Engineer: The target is the archaeal 30S ribosomal protein S17e: MGKAVPKNVKTRAGILLQVKPELFGAEFEKNKQALGTLGIPFSKTVRNLVTGYITREVKKKANKEKRQQAAKKPVVA

The starting binder is a nanobody: QVQLVESGGGLVQAGGSLRLSCAASGSTAGLLSMGWYRQAPGKERELVAAIELGGIALYADSVKGRFTISRDNAKNTVYLQMNSLKPEDTAVYYCNFLFEDLDSPEFRLVEYWGKGTPVTVSS

Backbone model:
Amino acid sequence: MGKAVPKNVKTRAGILLQVKPELFGAEFEKNKQALGTLGIPFSKTVRNLVTGYITREVKKKANKEKRQQAAKKPVVA
Amino acid sequence: QVQLVESGGGLVQAGGSLRLSCAASGSTAGLLSMGWYRQAPGKERELVAAIELGGIALYADSVKGRFTISRDNAKNTVYLQMNSLKPEDTAVYYCNFLFEDLDSPEFRLVEYWGKGTPVTVSS
Repeated sequence: MGKAVPKNVKTRAGILLQVKPELFGAEFEKNKQALGTLGIPFSKTVRNLVTGYITREVKKKANKEKRQQAAKKPVVA
Repeated sequence: QVQLVESGGGLVQAGGSLRLSCAASGSTAGLLSMGWYRQAPGKERELVAAIELGGIALYADSVKGRFTISRDNAKNTVYLQMNSLKPEDTAVYYCNFLFEDLDSPEFRLVEYWGKGTPVTVSS
């Protein structure tokens, strides 16, 4: 966990990840571009904060999945 | 309530062109962006192109230079011009409209999907 993220930024990022999970990945600049194509009238500051939170959440999920996959071994039926 | 109706799909030879249309009926208050997705058999649905009301568009890498998304605000319609079609473009194409819920005091997004229009590109 980093520093506290404003609640409205977390809520907006969460809704975006729920509604359009396919648009977002682990790269901030790509996520910023993708968010811009949704037409939501965020201020530049809010857009950057939401983009940053989305990017961190995608990276965190990917890292957790790597650890979980590494801990599992294939089972031969 | 918003209903989306796609049209323009069909069978076409490789190298050919198709133009898809998607018209919205009902209220368009809160409309933010429109887009096209596609799903081939055995694959996940993927974004093809999206455009927001100001005209900013995004394309999947696999279609850049061949497909063009456009909109007609007066008709509440989005189009996909598909040129230089390839067999790998074969899929069911779905339109997608994204709205902000203007009646909600909280940030809320609502999606509507068309029922899909099949496109087959033969070699």

How does it sit?

Analyst: Its CDR3 residues F107 and L109 cover a hydrophobic target patch around I15 and I40, while CDR1 and CDR2 lie along the target's T37 to I40. The binder's Y37, N96 and E111 make polar contacts with target K20. Numbering is sequential along each chain, not an antibody scheme. All structures and binding outcomes here come from computed models, not measurements.

Engineer: What does A57P+L58F+N96L+E100D do, across CDR2 and CDR3?

Analyst: Predicted binding is sharply reduced, with no reliable placement on the target. Leucine cannot keep N96's hydrogen bond to target K20, and proline may strain CDR2 near target T37, but the effects cannot be separated.

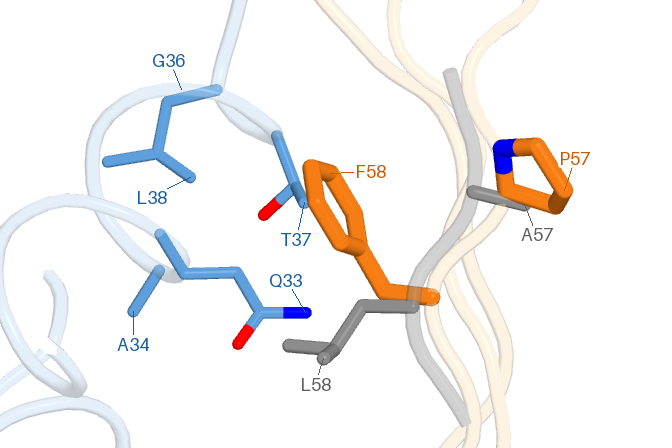
L58F and A57P overlaid on the earlier pose near target Q33, A34 and T37, with old side chains gray, new ones orange and target residues blue. Only one of the repeated predictions is pictured each time, with dashes for its possible hydrogen bonds; the text counts only contacts that most of the models share.

Engineer: And L32V+E111R, in CDR1 and CDR3?

Analyst: Predicted binding is essentially unchanged, though the pose shifts. Position 32 moves from target I40 to T11 and I15. Arginine gives up E111's salt bridge with target K20 and hydrogen-bonds to Q18 instead, which may compensate. The starting design remains the current lead.

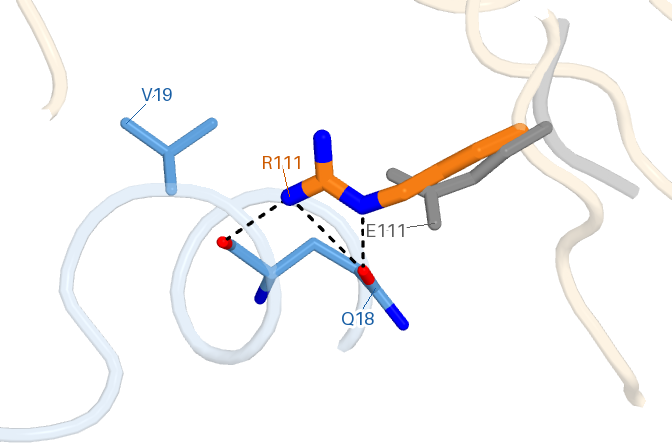
E111R near target Q18 and V19, with the old binder overlaid on the new pose.

Engineer: What about L58Q+N96D?

Analyst: It ranks worse, and its pose is uncertain. Glutamine puts a polar group where L58 rests against target T37. Aspartate could in principle pair with target K20, but nothing here shows that happening.

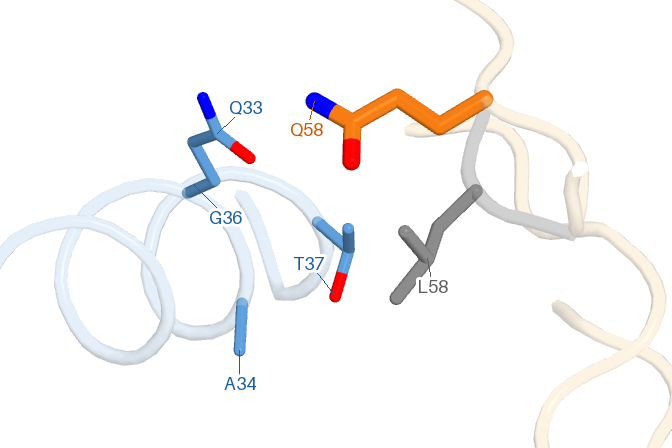
L58Q beside target Q33, A34, G36 and T37.

Engineer: How does L32S+E52S fare, in CDR1 and CDR2?

Analyst: Predicted affinity increases, making this the current lead. S32 trades leucine's contact with target I40 for a hydrogen bond to the L38 backbone. Position 52, already against target T37, now forms a backbone-to-backbone hydrogen bond with it. The binder's S33 also bonds to that backbone, and I56 settles against target G36 and T37. Smaller side chains probably let both loops approach more closely.

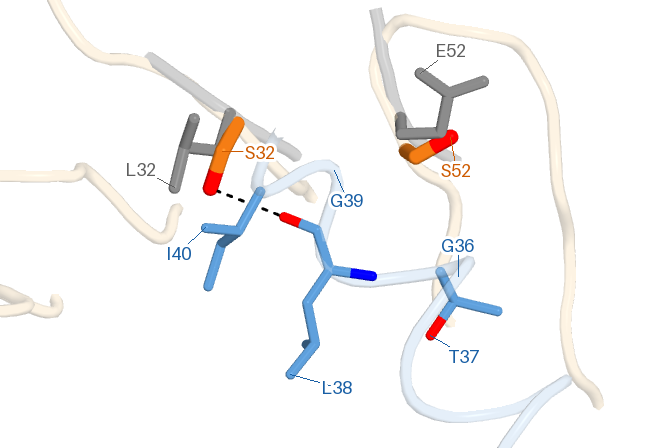
E52S and L32S along target G36 to I40.

Engineer: From there, S32Y+I56L?

Analyst: Computed binding goes down. Tyrosine lies against target G39, I40 and P41, but the hydrogen bonds from binder positions 32 and 33 disappear. L56 keeps isoleucine's contacts, so the bulky ring is the likelier cause.

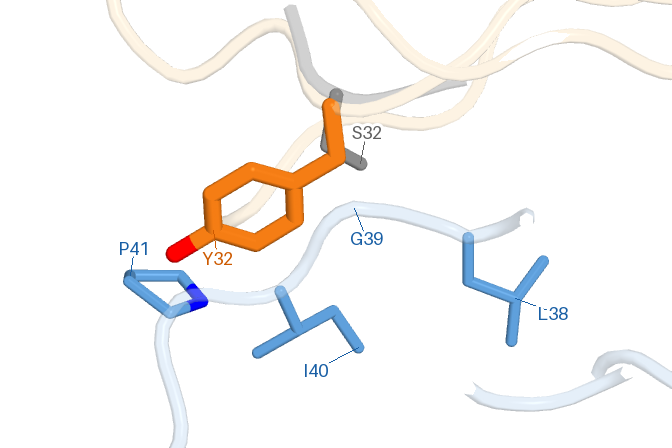
S32Y beside target L38 to P41.

Engineer: What happens with S33I+L58K?

Analyst: By the model, it is much less likely to bind, and no dependable pose emerges. Isoleucine may crowd the spot where S33 meets target T37 and L38, while lysine puts a charge where L58 touches target A34.

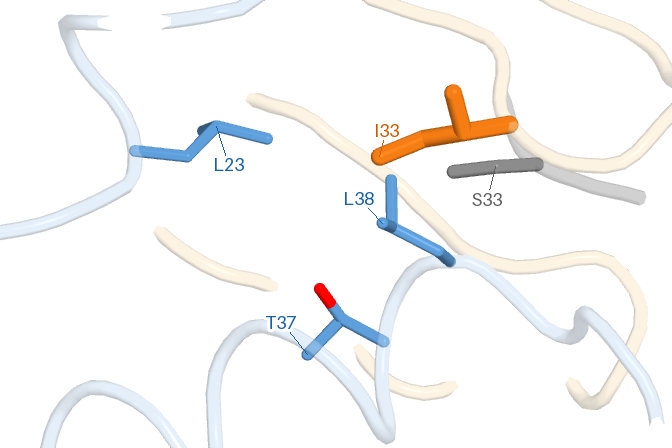
S33I near target L23, T37 and L38.

Engineer: And A50L+L109E, in CDR2 and CDR3?

Analyst: This candidate ranks far worse, with no trustworthy pose. A50 only grazes target T37, whereas L109 sits against the hydrophobic target residues I15 and I40, where burying a carboxylate would probably be costly.

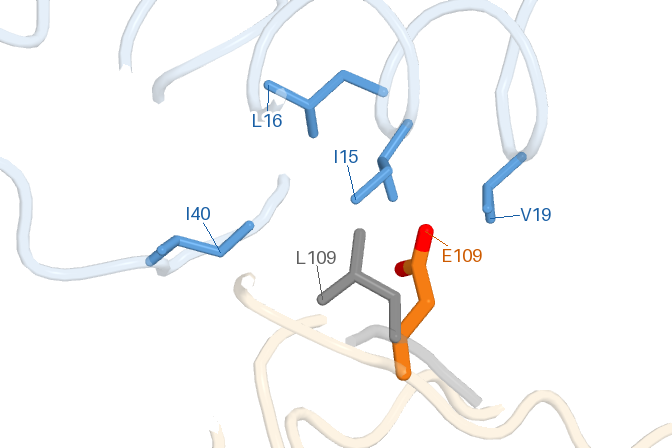
L109E overlaid on the earlier pose near target I15, L16, V19 and I40.

Engineer: What about A50L+F107W?

Analyst: Predicted binding is improved, and this becomes the current lead. L50 reaches target L23, and tryptophan keeps phenylalanine's contacts with target R12, I15, I40 and F42 while adding L16. The extra hydrophobic contact apparently outweighs losing S33's hydrogen bond and I56's contact with target G36. Since L50 is accommodated here, L109E probably caused the previous drop.

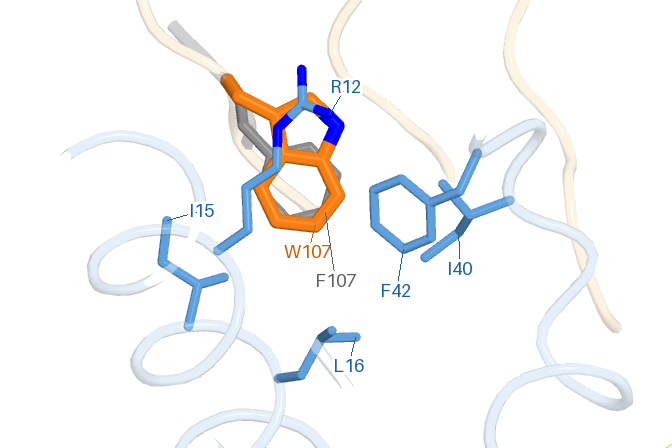
F107W among target R12, I15, L16, I40 and F42.

Engineer: How does L50I+S52D+I56Y+E111D compare?

Analyst: Computed binding goes down steeply. Position 50 slips from target L23 to T37, position 52 loses its backbone hydrogen bond, and the shorter D111 loses the salt bridge to target K20. New contacts from Y56 to target G36 and L58 to target A34 evidently do not compensate.

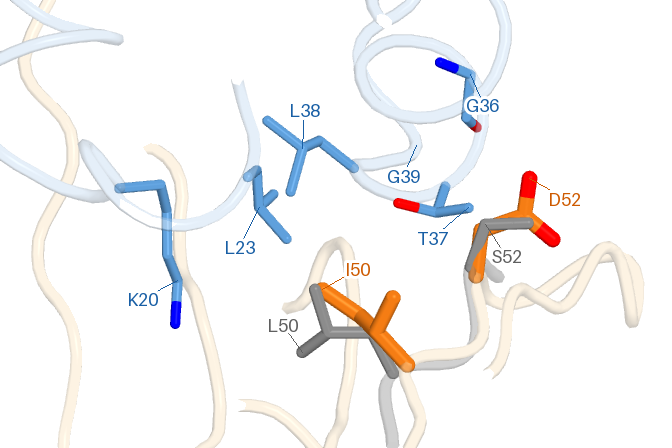
S52D and L50I near target K20, L23 and T37.

Engineer: And A57T+E100R?

Analyst: It ranks worse. Position 57 still only brushes target T37. Unlike the loosely placed glutamate, R100 rests on target P41 and hydrogen-bonds to the G39 backbone. S33's hydrogen bond returns while S52's disappears. These mostly added contacts do not explain the decline.

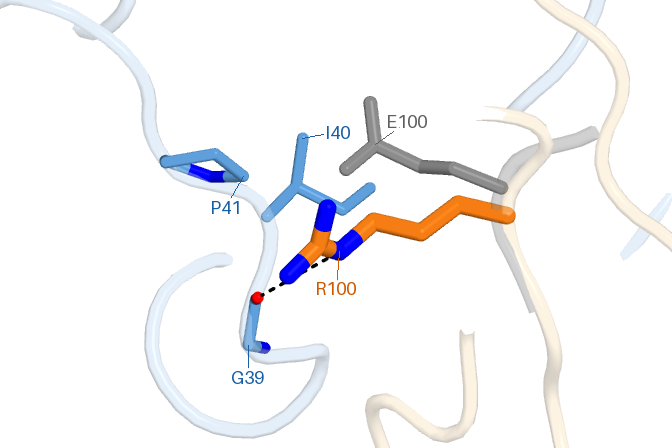
E100R beside target G39, I40 and P41.

Engineer: What does L98R+W107T do within CDR3?

Analyst: Predicted affinity decreases greatly, and the model cannot place the binder with confidence. Arginine brings charge to L98's contact with target L38, and threonine is probably too small and polar to cover the patch under W107. Either could be responsible.

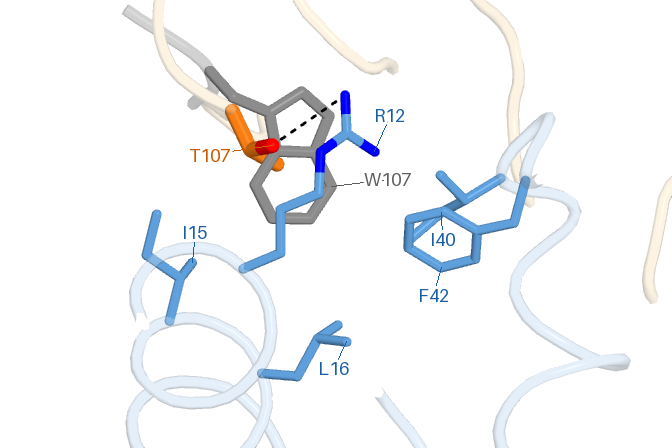
W107T near target R12, I15, L16, I40 and F42.

Engineer: And I51V+I56R, both in CDR2?

Analyst: It ranks about the same, so the current lead stays. Position 51 remains marginal to the interface, and arginine leans on target T37 as isoleucine does, suggesting that position 56 tolerates a charge.

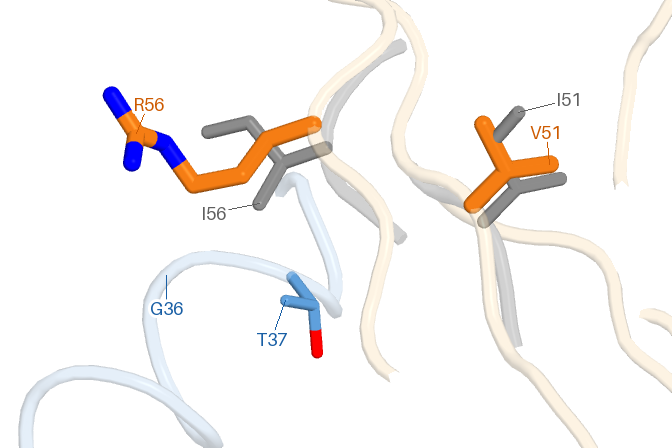
I56R and I51V beside target G36 and T37.

Engineer: How about A57L+L98Y?

Analyst: Predicted binding is greatly reduced, without a credible pose. A57 hardly meets the target, so I suspect tyrosine fits poorly where L98 touches target L38, though that replacement is not isolated.

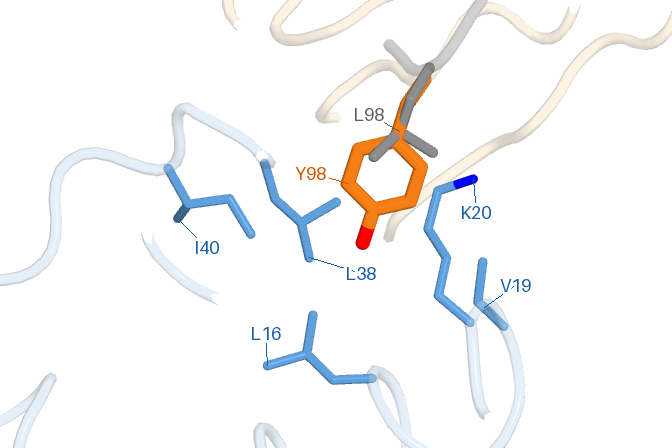
L98Y near target L16, V19, K20, L38 and I40.

Engineer: What comes of S32N+S52D+N96R+L109F?

Analyst: It is far less likely to bind, by the model, and its placement is unresolved. Both serines that sit against the target backbone grow, arginine brings a positive charge toward target K20, and phenylalanine may overfill L109's place against target I15, L16 and I40.

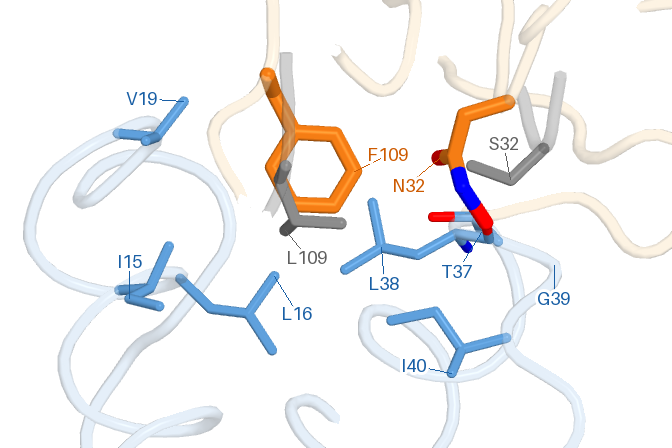
L109F and S32N near target I15, L16, V19 and T37 to I40.

Engineer: And I56D+A57T+E100R+W107L?

Analyst: Computed binding goes up, giving a new current lead. D56 stays against target T37, T57 remains peripheral, and R100 rests on target P41. L107 keeps target R12, I15 and I40 but releases L16 and F42. S33 regains its hydrogen bond and L58 meets target Q33 and A34, while S52's backbone bond and L109's contact with target L16 are lost. Because A57T+E100R alone ranks worse, the gain probably depends on D56, L107 or both, perhaps by letting the loops resettle.

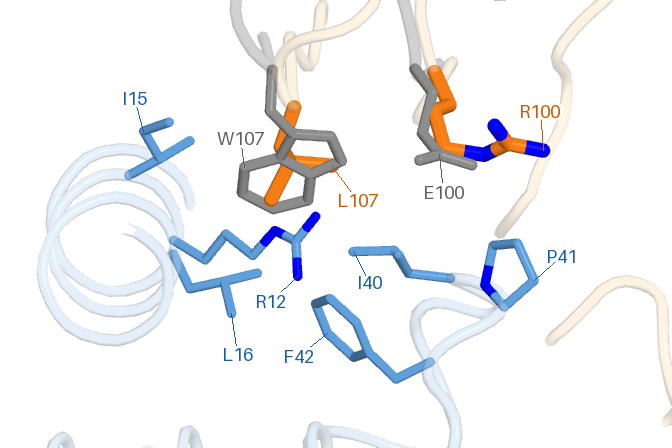
W107L and E100R near target R12, I15, I40 and P41.

Engineer: What about S32A+S33D, in CDR1?

Analyst: It ranks much worse, with no convincing pose. Alanine lacks S32's hydroxyl, and aspartate puts a negative charge near the backbone carbonyls of target T37 and L38. The serines' hydrogen bonds to that stretch are plausibly at stake.

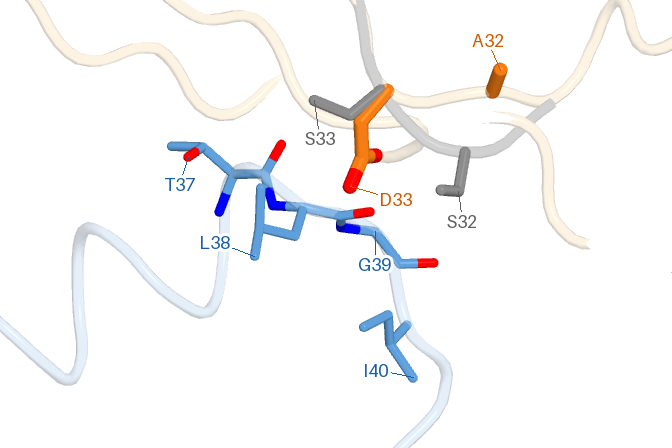
S33D and S32A overlaid on the earlier pose along target T37 to I40.

Engineer: And L50S+L98F+R100I+E111V?

Analyst: Predicted affinity decreases sharply, and the pose is again uncertain. Serine removes the bulk that reaches target L23, and valine cannot form a salt bridge with target K20. The contacts with target L38 and P41 also get new side chains, so no single cause stands out.

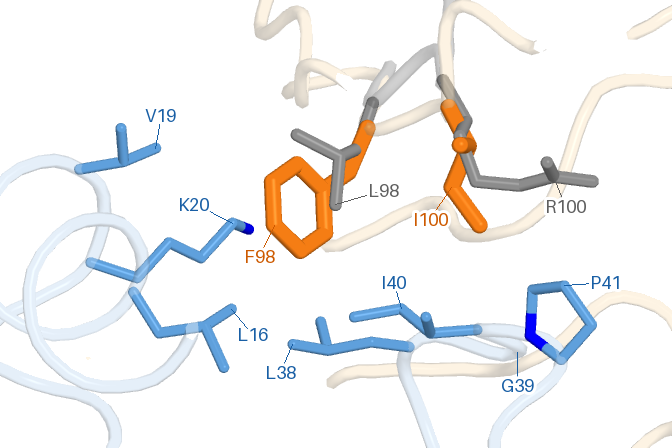
L98F and R100I near target V19, K20 and L38 to P41.

Engineer: Which design is best overall?

Analyst: The one carrying L32S+A50L+E52S+I56D+A57T+E100R+F107L. It ranks far better than the start, with a confidently predicted interface: QVQLVESGGGLVQAGGSLRLSCAASGSTAGLSSMGWYRQAPGKERELVALISLGGDTLYADSVKGRFTISRDNAKNTVYLQMNSLKPEDTAVYYCNFLFRDLDSPELRLVEYWGKGTPVTVSS

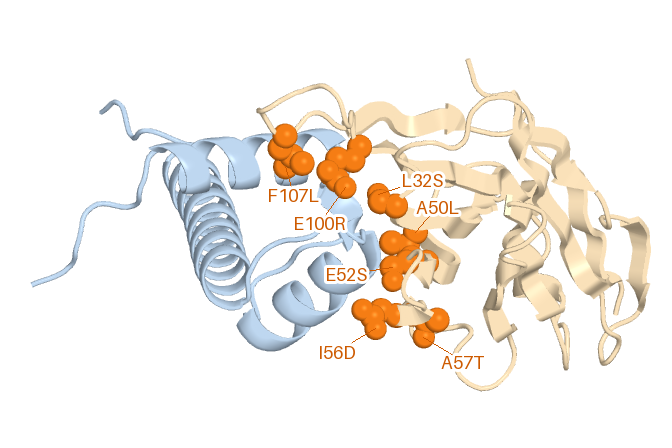
The final complex, with the target pale blue, the binder pale orange and the side chains that differ from the start as orange spheres.

Engineer: So what does this target want from a binder?

Analyst: The predictions favor hydrophobic side chains at binder positions 107 and 109 over target I15 and I40. Leucine serves at both, and 107 also accepts aromatics. They favor leucine at 98 against target L38, at 50 against L23 and at 58 along Q33, A34 and T37. Small serines at binder positions 32, 33 and 52 suit the target's T37 to G39 stretch, where backbone hydrogen bonds are available. In this pose, the binder's Y37, N96 and E111 supply polar partners for target K20, while position 56 tolerates either charge.

The predictions disfavor bulk in place of those serines, charge at 109, a larger residue at 98 and replacement of N96. Every candidate combines replacements, so these preferences remain inferences.